The target is a HIT domain-containing protein from Actinomycetes.

Target sequence: MTGGECYACAREGEFERLPAYERIAADEHWRVVHAVDCALPGWLVLLPRRHLESMAELSDAEAASLGVWQVRLARALAVVTGCRKAYVAQFGEAEGFAHVHFHVVPRGEEWPVEWRGPRVFGLLGAGERAVPVERMEELAGRLAAVLGE

Starting nanobody, numbered sequentially along the chain: EVQLLESGGGEVQPGGSLRLSCAASGFSLSDATSSWYRQAPGKQREWVSTIYLFGVTDYAESVKGRFTISRDNAKNTLYLQMSSLRAEDTAVYYCATRPLDSLFFPLVPGRSYWGQGTLVTVKP

In silico complex, binder last:
Amino acid sequence: MTGGECYACAREGEFERLPAYERIAADEHWRVVHAVDCALPGWLVLLPRRHLESMAELSDAEAASLGVWQVRLARALAVVTGCRKAYVAQFGEAEGFAHVHFHVVPRGEEWPVEWRGPRVFGLLGAGERAVPVERMEELAGRLAAVLGE
Amino acid sequence: EVQLLESGGGEVQPGGSLRLSCAASGFSLSDATSSWYRQAPGKQREWVSTIYLFGVTDYAESVKGRFTISRDNAKNTLYLQMSSLRAEDTAVYYCATRPLDSLFFPLVPGRSYWGQGTLVTVKP
Repeated sequence: MTGGECYACAREGEFERLPAYERIAADEHWRVVHAVDCALPGWLVLLPRRHLESMAELSDAEAASLGVWQVRLARALAVVTGCRKAYVAQFGEAEGFAHVHFHVVPRGEEWPVEWRGPRVFGLLGAGERAVPVERMEELAGRLAAVLGE
Repeated sequence: EVQLLESGGGEVQPGGSLRLSCAASGFSLSDATSSWYRQAPGKQREWVSTIYLFGVTDYAESVKGRFTISRDNAKNTLYLQMSSLRAEDTAVYYCATRPLDSLFFPLVPGRSYWGQGTLVTVKP
């Protein structure tokens, strides 16, 4: 898939104009975004800036920092949201949405057991229950400050 | 092609019950988040209830305890069981769905599909 047919790549091409929640953090290889259409504040997405449709296509340079990024995000989420755990998962099956991306999901201590584990993905597609833009912007600012330290 | 077809609307007395159905084709409801909305004449459309991918449900405060959302994956049909109906429940009821494929890519809002609606009238 070319960059012109990939939503993530199209947004990457507009990087300097992205809202704060779409560029919470970035380096030469990775970008951090707050999930949209999601009921859970602090649901982060870590994606390579280069278009890749499989983890096997990550370069060694990209792979070397992946685990560091995942831990940095989990720590930042612990500070900002108070979560005890963060889930990390990767899926990419939808046509046009195969750009590699990692979910980093804060798990609150008081969560009911029916929302734990893979059931957390039920919080996506939230519609009117989605975290509002102003709240995503607020969280983005707090996360960016923590990640910049 | 994704299609949603509501049925089960009609006239009912206050305190009565109705069961709305939404038959889905072109995708599996087990692979989607599905909702009911309603719109009364001259009012904004309002959210009623949602059933999420793994069966978790949620309800608007105005219907909590009176309405139950469910789905039958074998029949690929979404339901809304309505009881203790009141005049203010009179509306066109719509089902809406967001298929899973777009849900695992939360960099964009999920794509929504809508039915044509079914009218529920609760008599004064």

All structures and outcomes described here come from computation, and none has been measured in an experiment.

## Round 1: D58->E

The binder's D58, in CDR2, forms a salt bridge with target R129, and D58->E lengthens this acidic side chain by one methylene group. Predicted affinity is essentially unchanged, so the starting sequence remains the working design. Glutamate makes the same salt bridge, which suggests that the flexible arginine can accommodate either length.

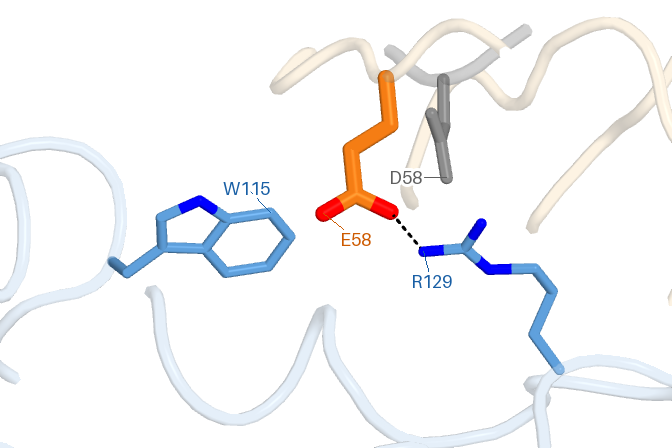
D58->E, with the old side chain in gray, the new one in orange, and target W115 and R129 in blue. The close-ups each come from a single predicted structure, whose polar contacts are dashed; a bond that most other predictions lack is treated as absent in the text.

## Round 2: L53->I

L53->I exchanges a CDR2 leucine, which has no consistent contact with the target, for its beta-branched isomer. The two designs come out about level in the prediction, and leucine stays. Isoleucine finds no lasting partner either, so the interface probably has little means of telling them apart.

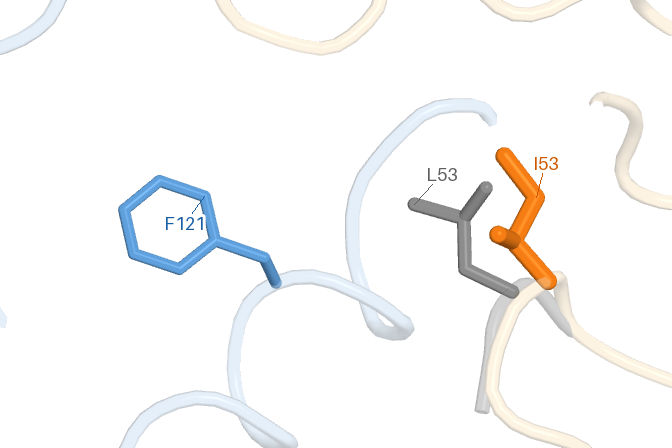
L53->I beside target F121.

## Round 3: D58->S

D58->S replaces the aspartate that pairs with target R129 with a small, neutral residue. The calculation shows no clear preference, and D58 is retained. Serine gives up the salt bridge and makes no stable contact in its place. This ion pair seems to contribute little, perhaps because the cost of stripping water from the charges offsets their attraction.

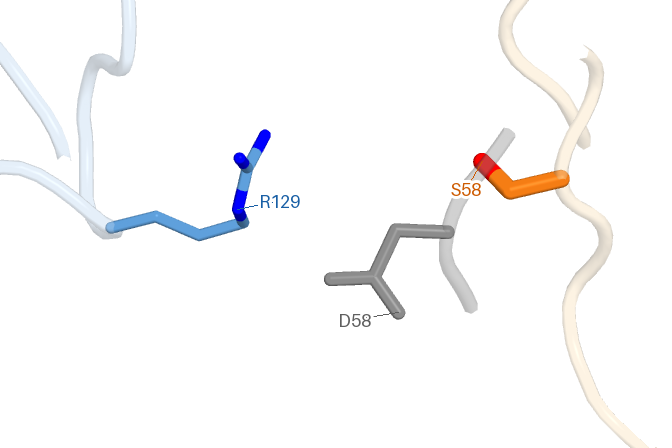
D58->S beside target R129.

## Round 4: D101->P

In CDR3, the binder's D101 only grazes target A94 and F97. D101->P removes its charge and restricts the backbone. The mutant is predicted to bind better and becomes the working design.

The proline ring rests against target F97, a surface better suited to a nonpolar neighbor than to a carboxylate. Proline may also help hold CDR3 in its bound shape, reducing the freedom the loop must give up on meeting the target.

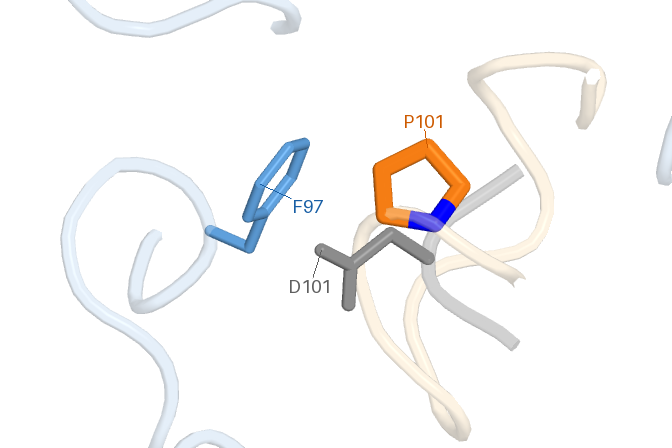
D101->P near target F97, with the old binder superimposed on the new pose.

## Round 5: S28->T

S28->T adds a methyl group to a CDR1 serine that makes no regular contact with the target. Predicted affinity holds steady, and the mutation is set aside. Threonine is likewise out of reach of the target, the likely reason it makes no difference.

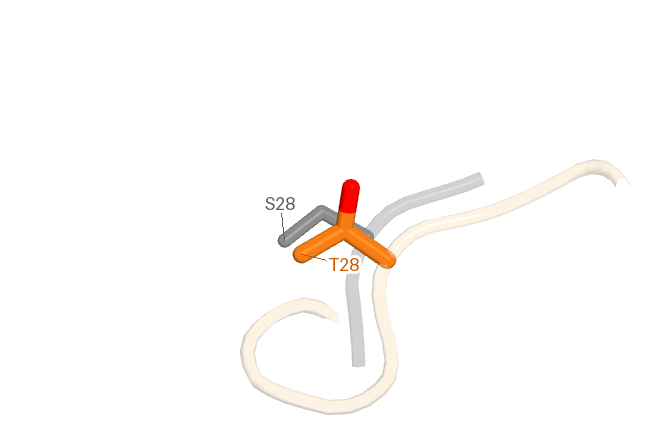
S28->T, with no target residue near enough to be drawn.

## Round 6: Y52->A

The binder's Y52, in CDR2, lies against target W115 and forms a hydrogen bond with target R129. Y52->A cuts it back to a methyl group. This variant outperforms the working design in silico and is carried forward, together with P101.

Alanine sits against target G122, and its neighbors pick up contacts: binder L53 with target F121, binder F54 with target P118, and binder V56 with target R119. A plausible reading is that the smaller residue lets CDR2 settle more closely onto this helical stretch. A large side chain can make reasonable contacts of its own while hindering those around it.

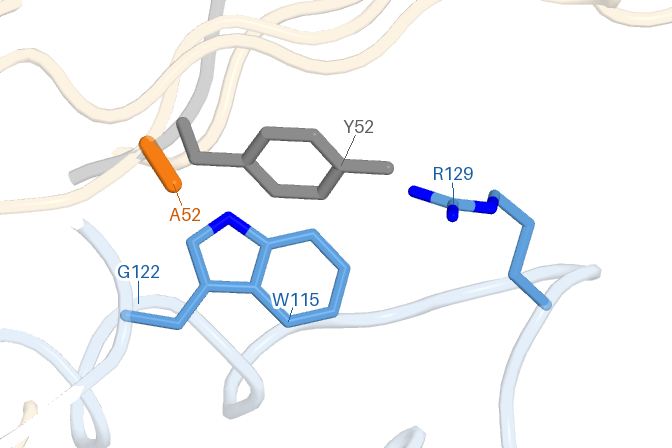
Y52->A with target W115, G122 and R129.

## Round 7: G110->R

G110, late in the binder's CDR3, uses its backbone to hydrogen-bond to target D37. G110->R places a long, positive side chain beside that acid. Predicted affinity falls, and glycine is kept.

Arginine merely brushes target D37, L124 and G125. The backbone hydrogen bond is gone, and no salt bridge replaces it. Glycine probably permits a close approach or a backbone conformation that arginine cannot match.

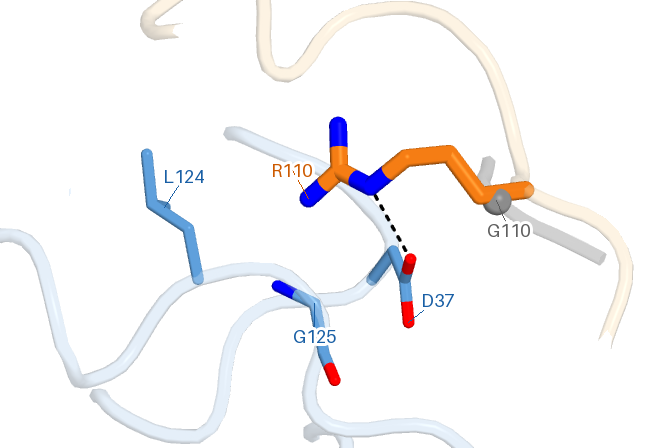
G110->R with target D37, L124 and G125.

## Round 8: P106->L

The binder's P106 nestles among target A35, V45, H103 and L124, while its backbone hydrogen-bonds to that of target V36. P106->L puts a larger, more flexible hydrophobic residue at this CDR3 position. The mutant comes out far behind in the prediction and is dropped.

Leucine preserves the hydrogen bond and most of the packing, trading target V45 for W43. These contacts do not account for so large a loss. The proline's compact shape, or its restraint on the loop, may be what matters.

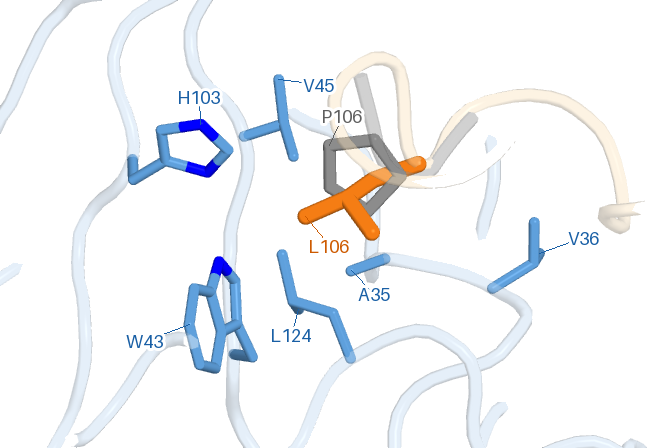
P106->L among target A35, V36, W43, V45, H103 and L124.

## Round 9: D58->E

D58->E returns, now in a binder carrying A52 and P101, where D58 still pairs with target R129. Predicted affinity scarcely moves, so aspartate stays. Glutamate keeps the salt bridge and also reaches target W115, but binder L53 and F54 lose touch with target F121 and P118, respectively. The gains and losses may simply cancel.

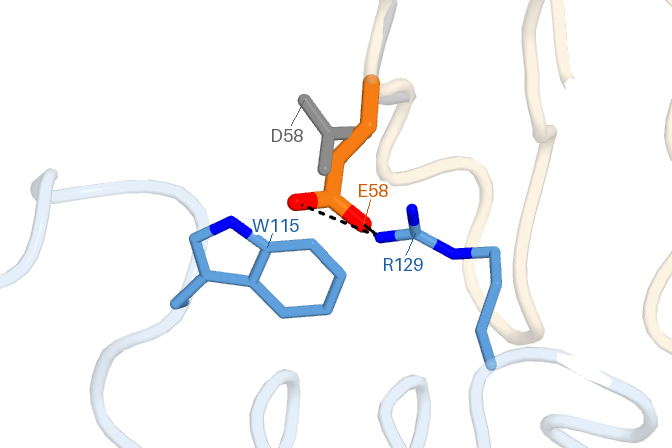
D58->E with target W115 and R129.

## Round 10: P106->S

P106->S introduces a small polar residue where the binder's proline meets target A35, V45, H103 and L124. It is disfavored by the calculation, and proline remains.

Serine retains the backbone bond to target V36, but its packing is reduced to target L124. Nearby, binder F104 loses its backbone hydrogen bond to target H101. This suggests that the proline both fills its own site and positions the adjoining backbone.

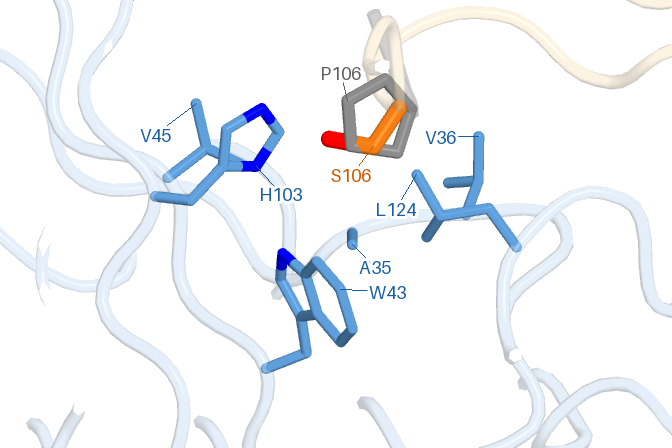
P106->S among target A35, V36, W43, V45, H103 and L124.

## Round 11: L107->I

The binder's L107 lies on V33 and V45, in the target's strands. L107->I moves the branch point of this CDR3 side chain. The variant performs about equally in silico, leaving the working design unchanged.

Isoleucine holds the same partners and adds target Y7 and A8, while binder F105 loses its contact with Y7. The hydrophobic patch appears to accept either isomer by redistributing contacts along the loop.

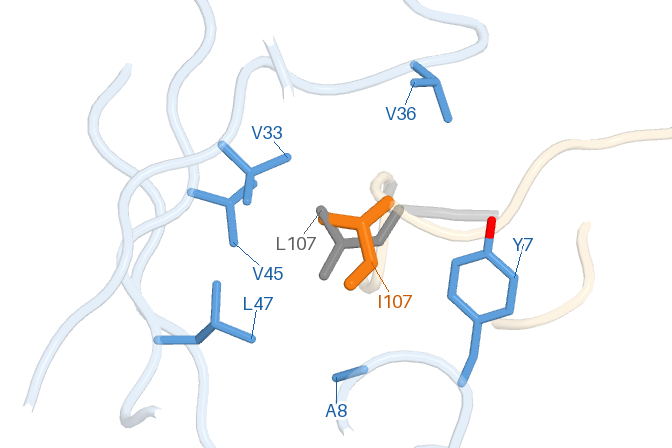
L107->I with target Y7, A8, V33, V36, V45 and L47.

## Round 12: F104->R

In CDR3, F104 presses against target F91 and F121, and its backbone hydrogen-bonds to target H101 and H103. F104->R swaps the aromatic ring for a charged group. The mutant is predicted to bind far worse and is discarded.

The prediction yields no reliable placement for the mutant, so its contacts cannot be described. A likely explanation is that arginine sacrifices the aromatic packing and brings a charge into a nonpolar site.

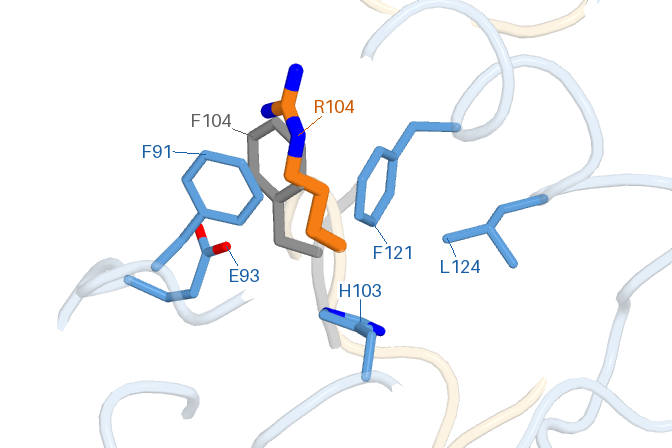
F104->R with target F91, E93, H103, F121 and L124.

## Round 13: P106->H

P106->H sets a polar aromatic ring in place of the binder proline that contacts target A35, V45, H103 and L124. Predicted affinity falls sharply, and P106 is again retained.

Histidine keeps the backbone bond to target V36 and the contact with L124, but loses the other packing. Both histidine and leucine fare worse than serine, which points to a site that suits proline and tolerates extra bulk especially poorly.

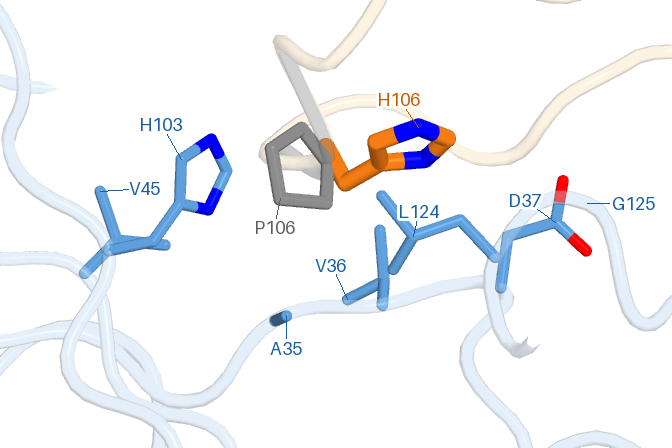
P106->H among target A35, V36, D37, V45, H103, L124 and G125.

## Round 14: F105->A

The binder's F105 touches target Y7, F97 and H101, and F105->A removes its ring. The variant underperforms in silico, so phenylalanine stays. Alanine is left with only a glancing contact to target F97. The ring probably supplies packing across these aromatic residues that a methyl group cannot provide.

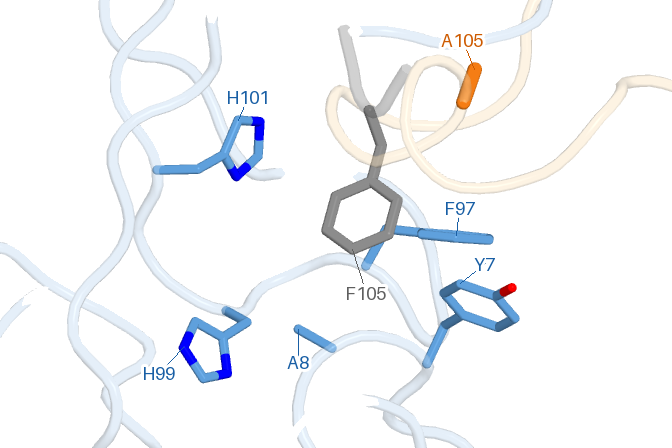
F105->A with target Y7, A8, F97, H99 and H101.

## Round 15: T50->Q

T50, in CDR2, is just within reach of target R129. T50->Q supplies a longer polar side chain. The calculation favors neither version, and threonine is kept. Glutamine does form a hydrogen bond to R129, but it may be doing little more than replacing bonds to water.

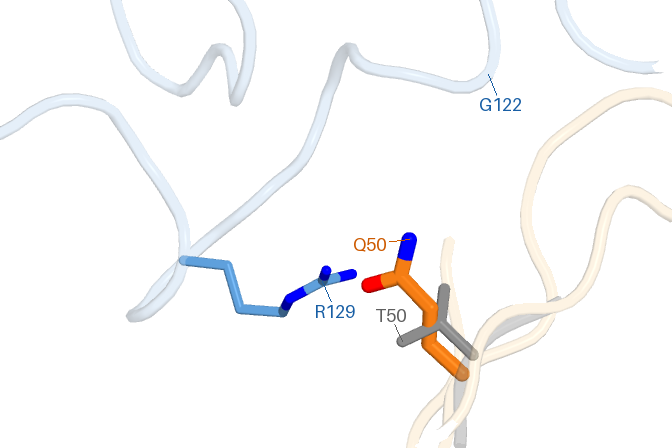
T50->Q with target G122 and R129.

## Round 16: P101->L

In the current working design, binder P101 makes only light contact with target A94 and F97. P101->L offers more hydrophobic surface and frees the backbone. The mutant comes out behind in the prediction and is not adopted.

Leucine does lie against target F97, but binder F105 loses target Y7, and CDR2 loses contacts with target P118 and F121. Touching F97 is apparently not enough, which supports the idea that proline acts through the shape of the loop.

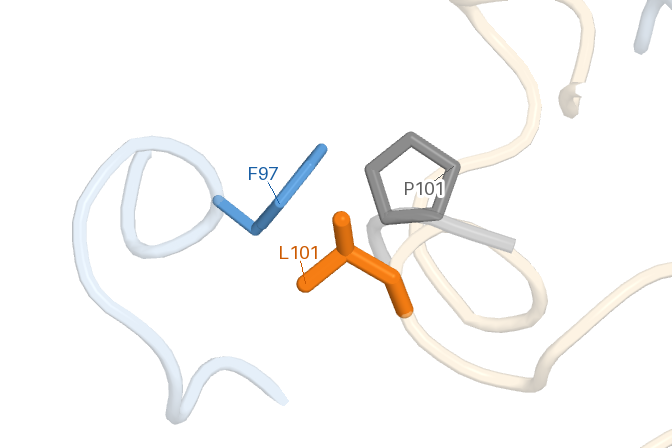
P101->L beside target F97.

## Round 17: P109->N

P109->N replaces a CDR3 proline that rests on target V36 with a more flexible, polar residue. Predicted binding is much the same, and proline stays. Asparagine maintains the V36 contact, so this position seems less dependent on proline than binder positions 101 and 106.

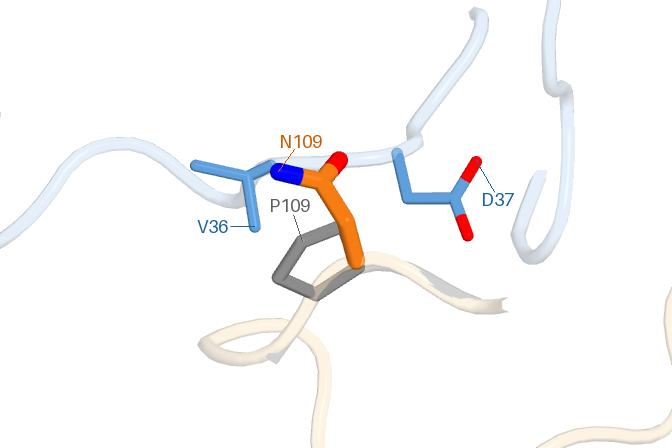
P109->N with target V36 and D37.

## Round 18: P99->V

P99, near the start of the binder's CDR3, has no persistent contact with the target. P99->V replaces its ring with a branched side chain and restores a backbone NH. Predicted affinity rises, and the mutation joins the working design.

Valine has no regular target partner either. Farther along the loop, binder L107 gains a backbone hydrogen bond to target Y7, while binder R98 loses its hydrogen bond to the backbone of target G125 and binder P109 leaves target V36. These mixed changes give no clear explanation, though an indirect adjustment of CDR3 is plausible.

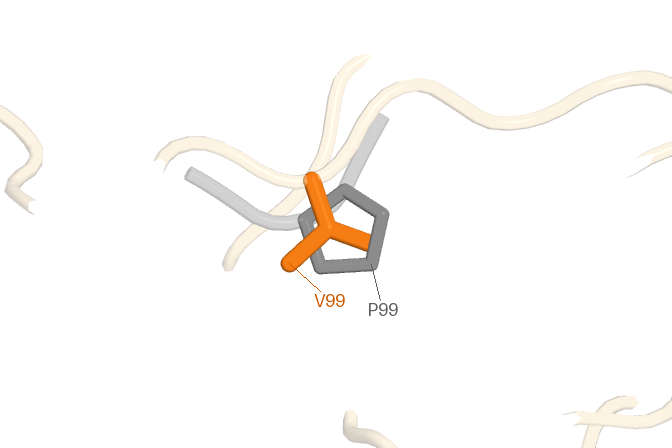
P99->V, with no target residue close enough to appear.

## What the target wants from a binder

The best design combines Y52->A, P99->V and D101->P. It is predicted to bind far better than the starting nanobody, with moderate confidence in the modelled interface.

Final sequence: EVQLLESGGGEVQPGGSLRLSCAASGFSLSDATSSWYRQAPGKQREWVSTIALFGVTDYAESVKGRFTISRDNAKNTLYLQMSSLRAEDTAVYYCATRVLPSLFFPLVPGRSYWGQGTLVTVKP

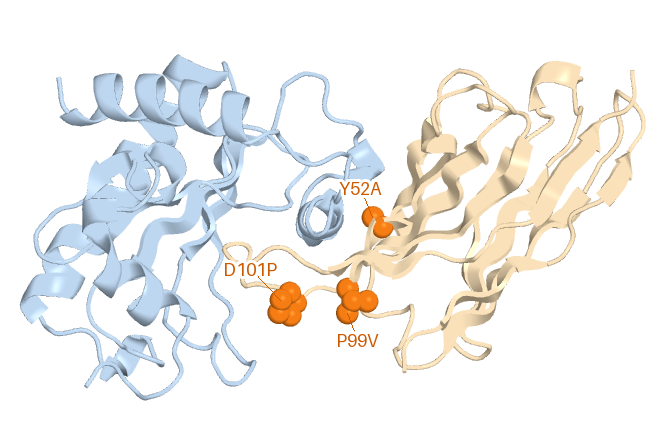
The final complex, with the target in pale blue, the binder in pale orange, and the side chains that differ from the start as orange spheres.

The predictions favor an interface built on a hydrophobic stretch of CDR3. Binder position 104 does best with phenylalanine against target F91 and F121, and position 105 with phenylalanine against target Y7, F97 and H101. At 106, proline is preferred to every replacement tried, fitting among target A35, V45, H103 and L124. Position 107 accepts leucine or isoleucine over target V33 and V45.

Around this core, shape appears to count for more than added contacts. The calculation favors proline at binder position 101, valine over proline at 99, and glycine at 110, where the backbone meets target D37. Binder R98 also forms a salt bridge with D37, although its contribution is untested. In CDR2, a small residue is favored at 52, facing target G122.

The predictions argue against arginine at binder positions 104 and 110, removal of the ring at 105, leucine at 101, and replacement of P106, especially by something larger. Polar contacts with target R129 appear to offer little, since neither removing the salt bridge from binder position 58 nor adding a hydrogen bond from position 50 appreciably changes predicted affinity.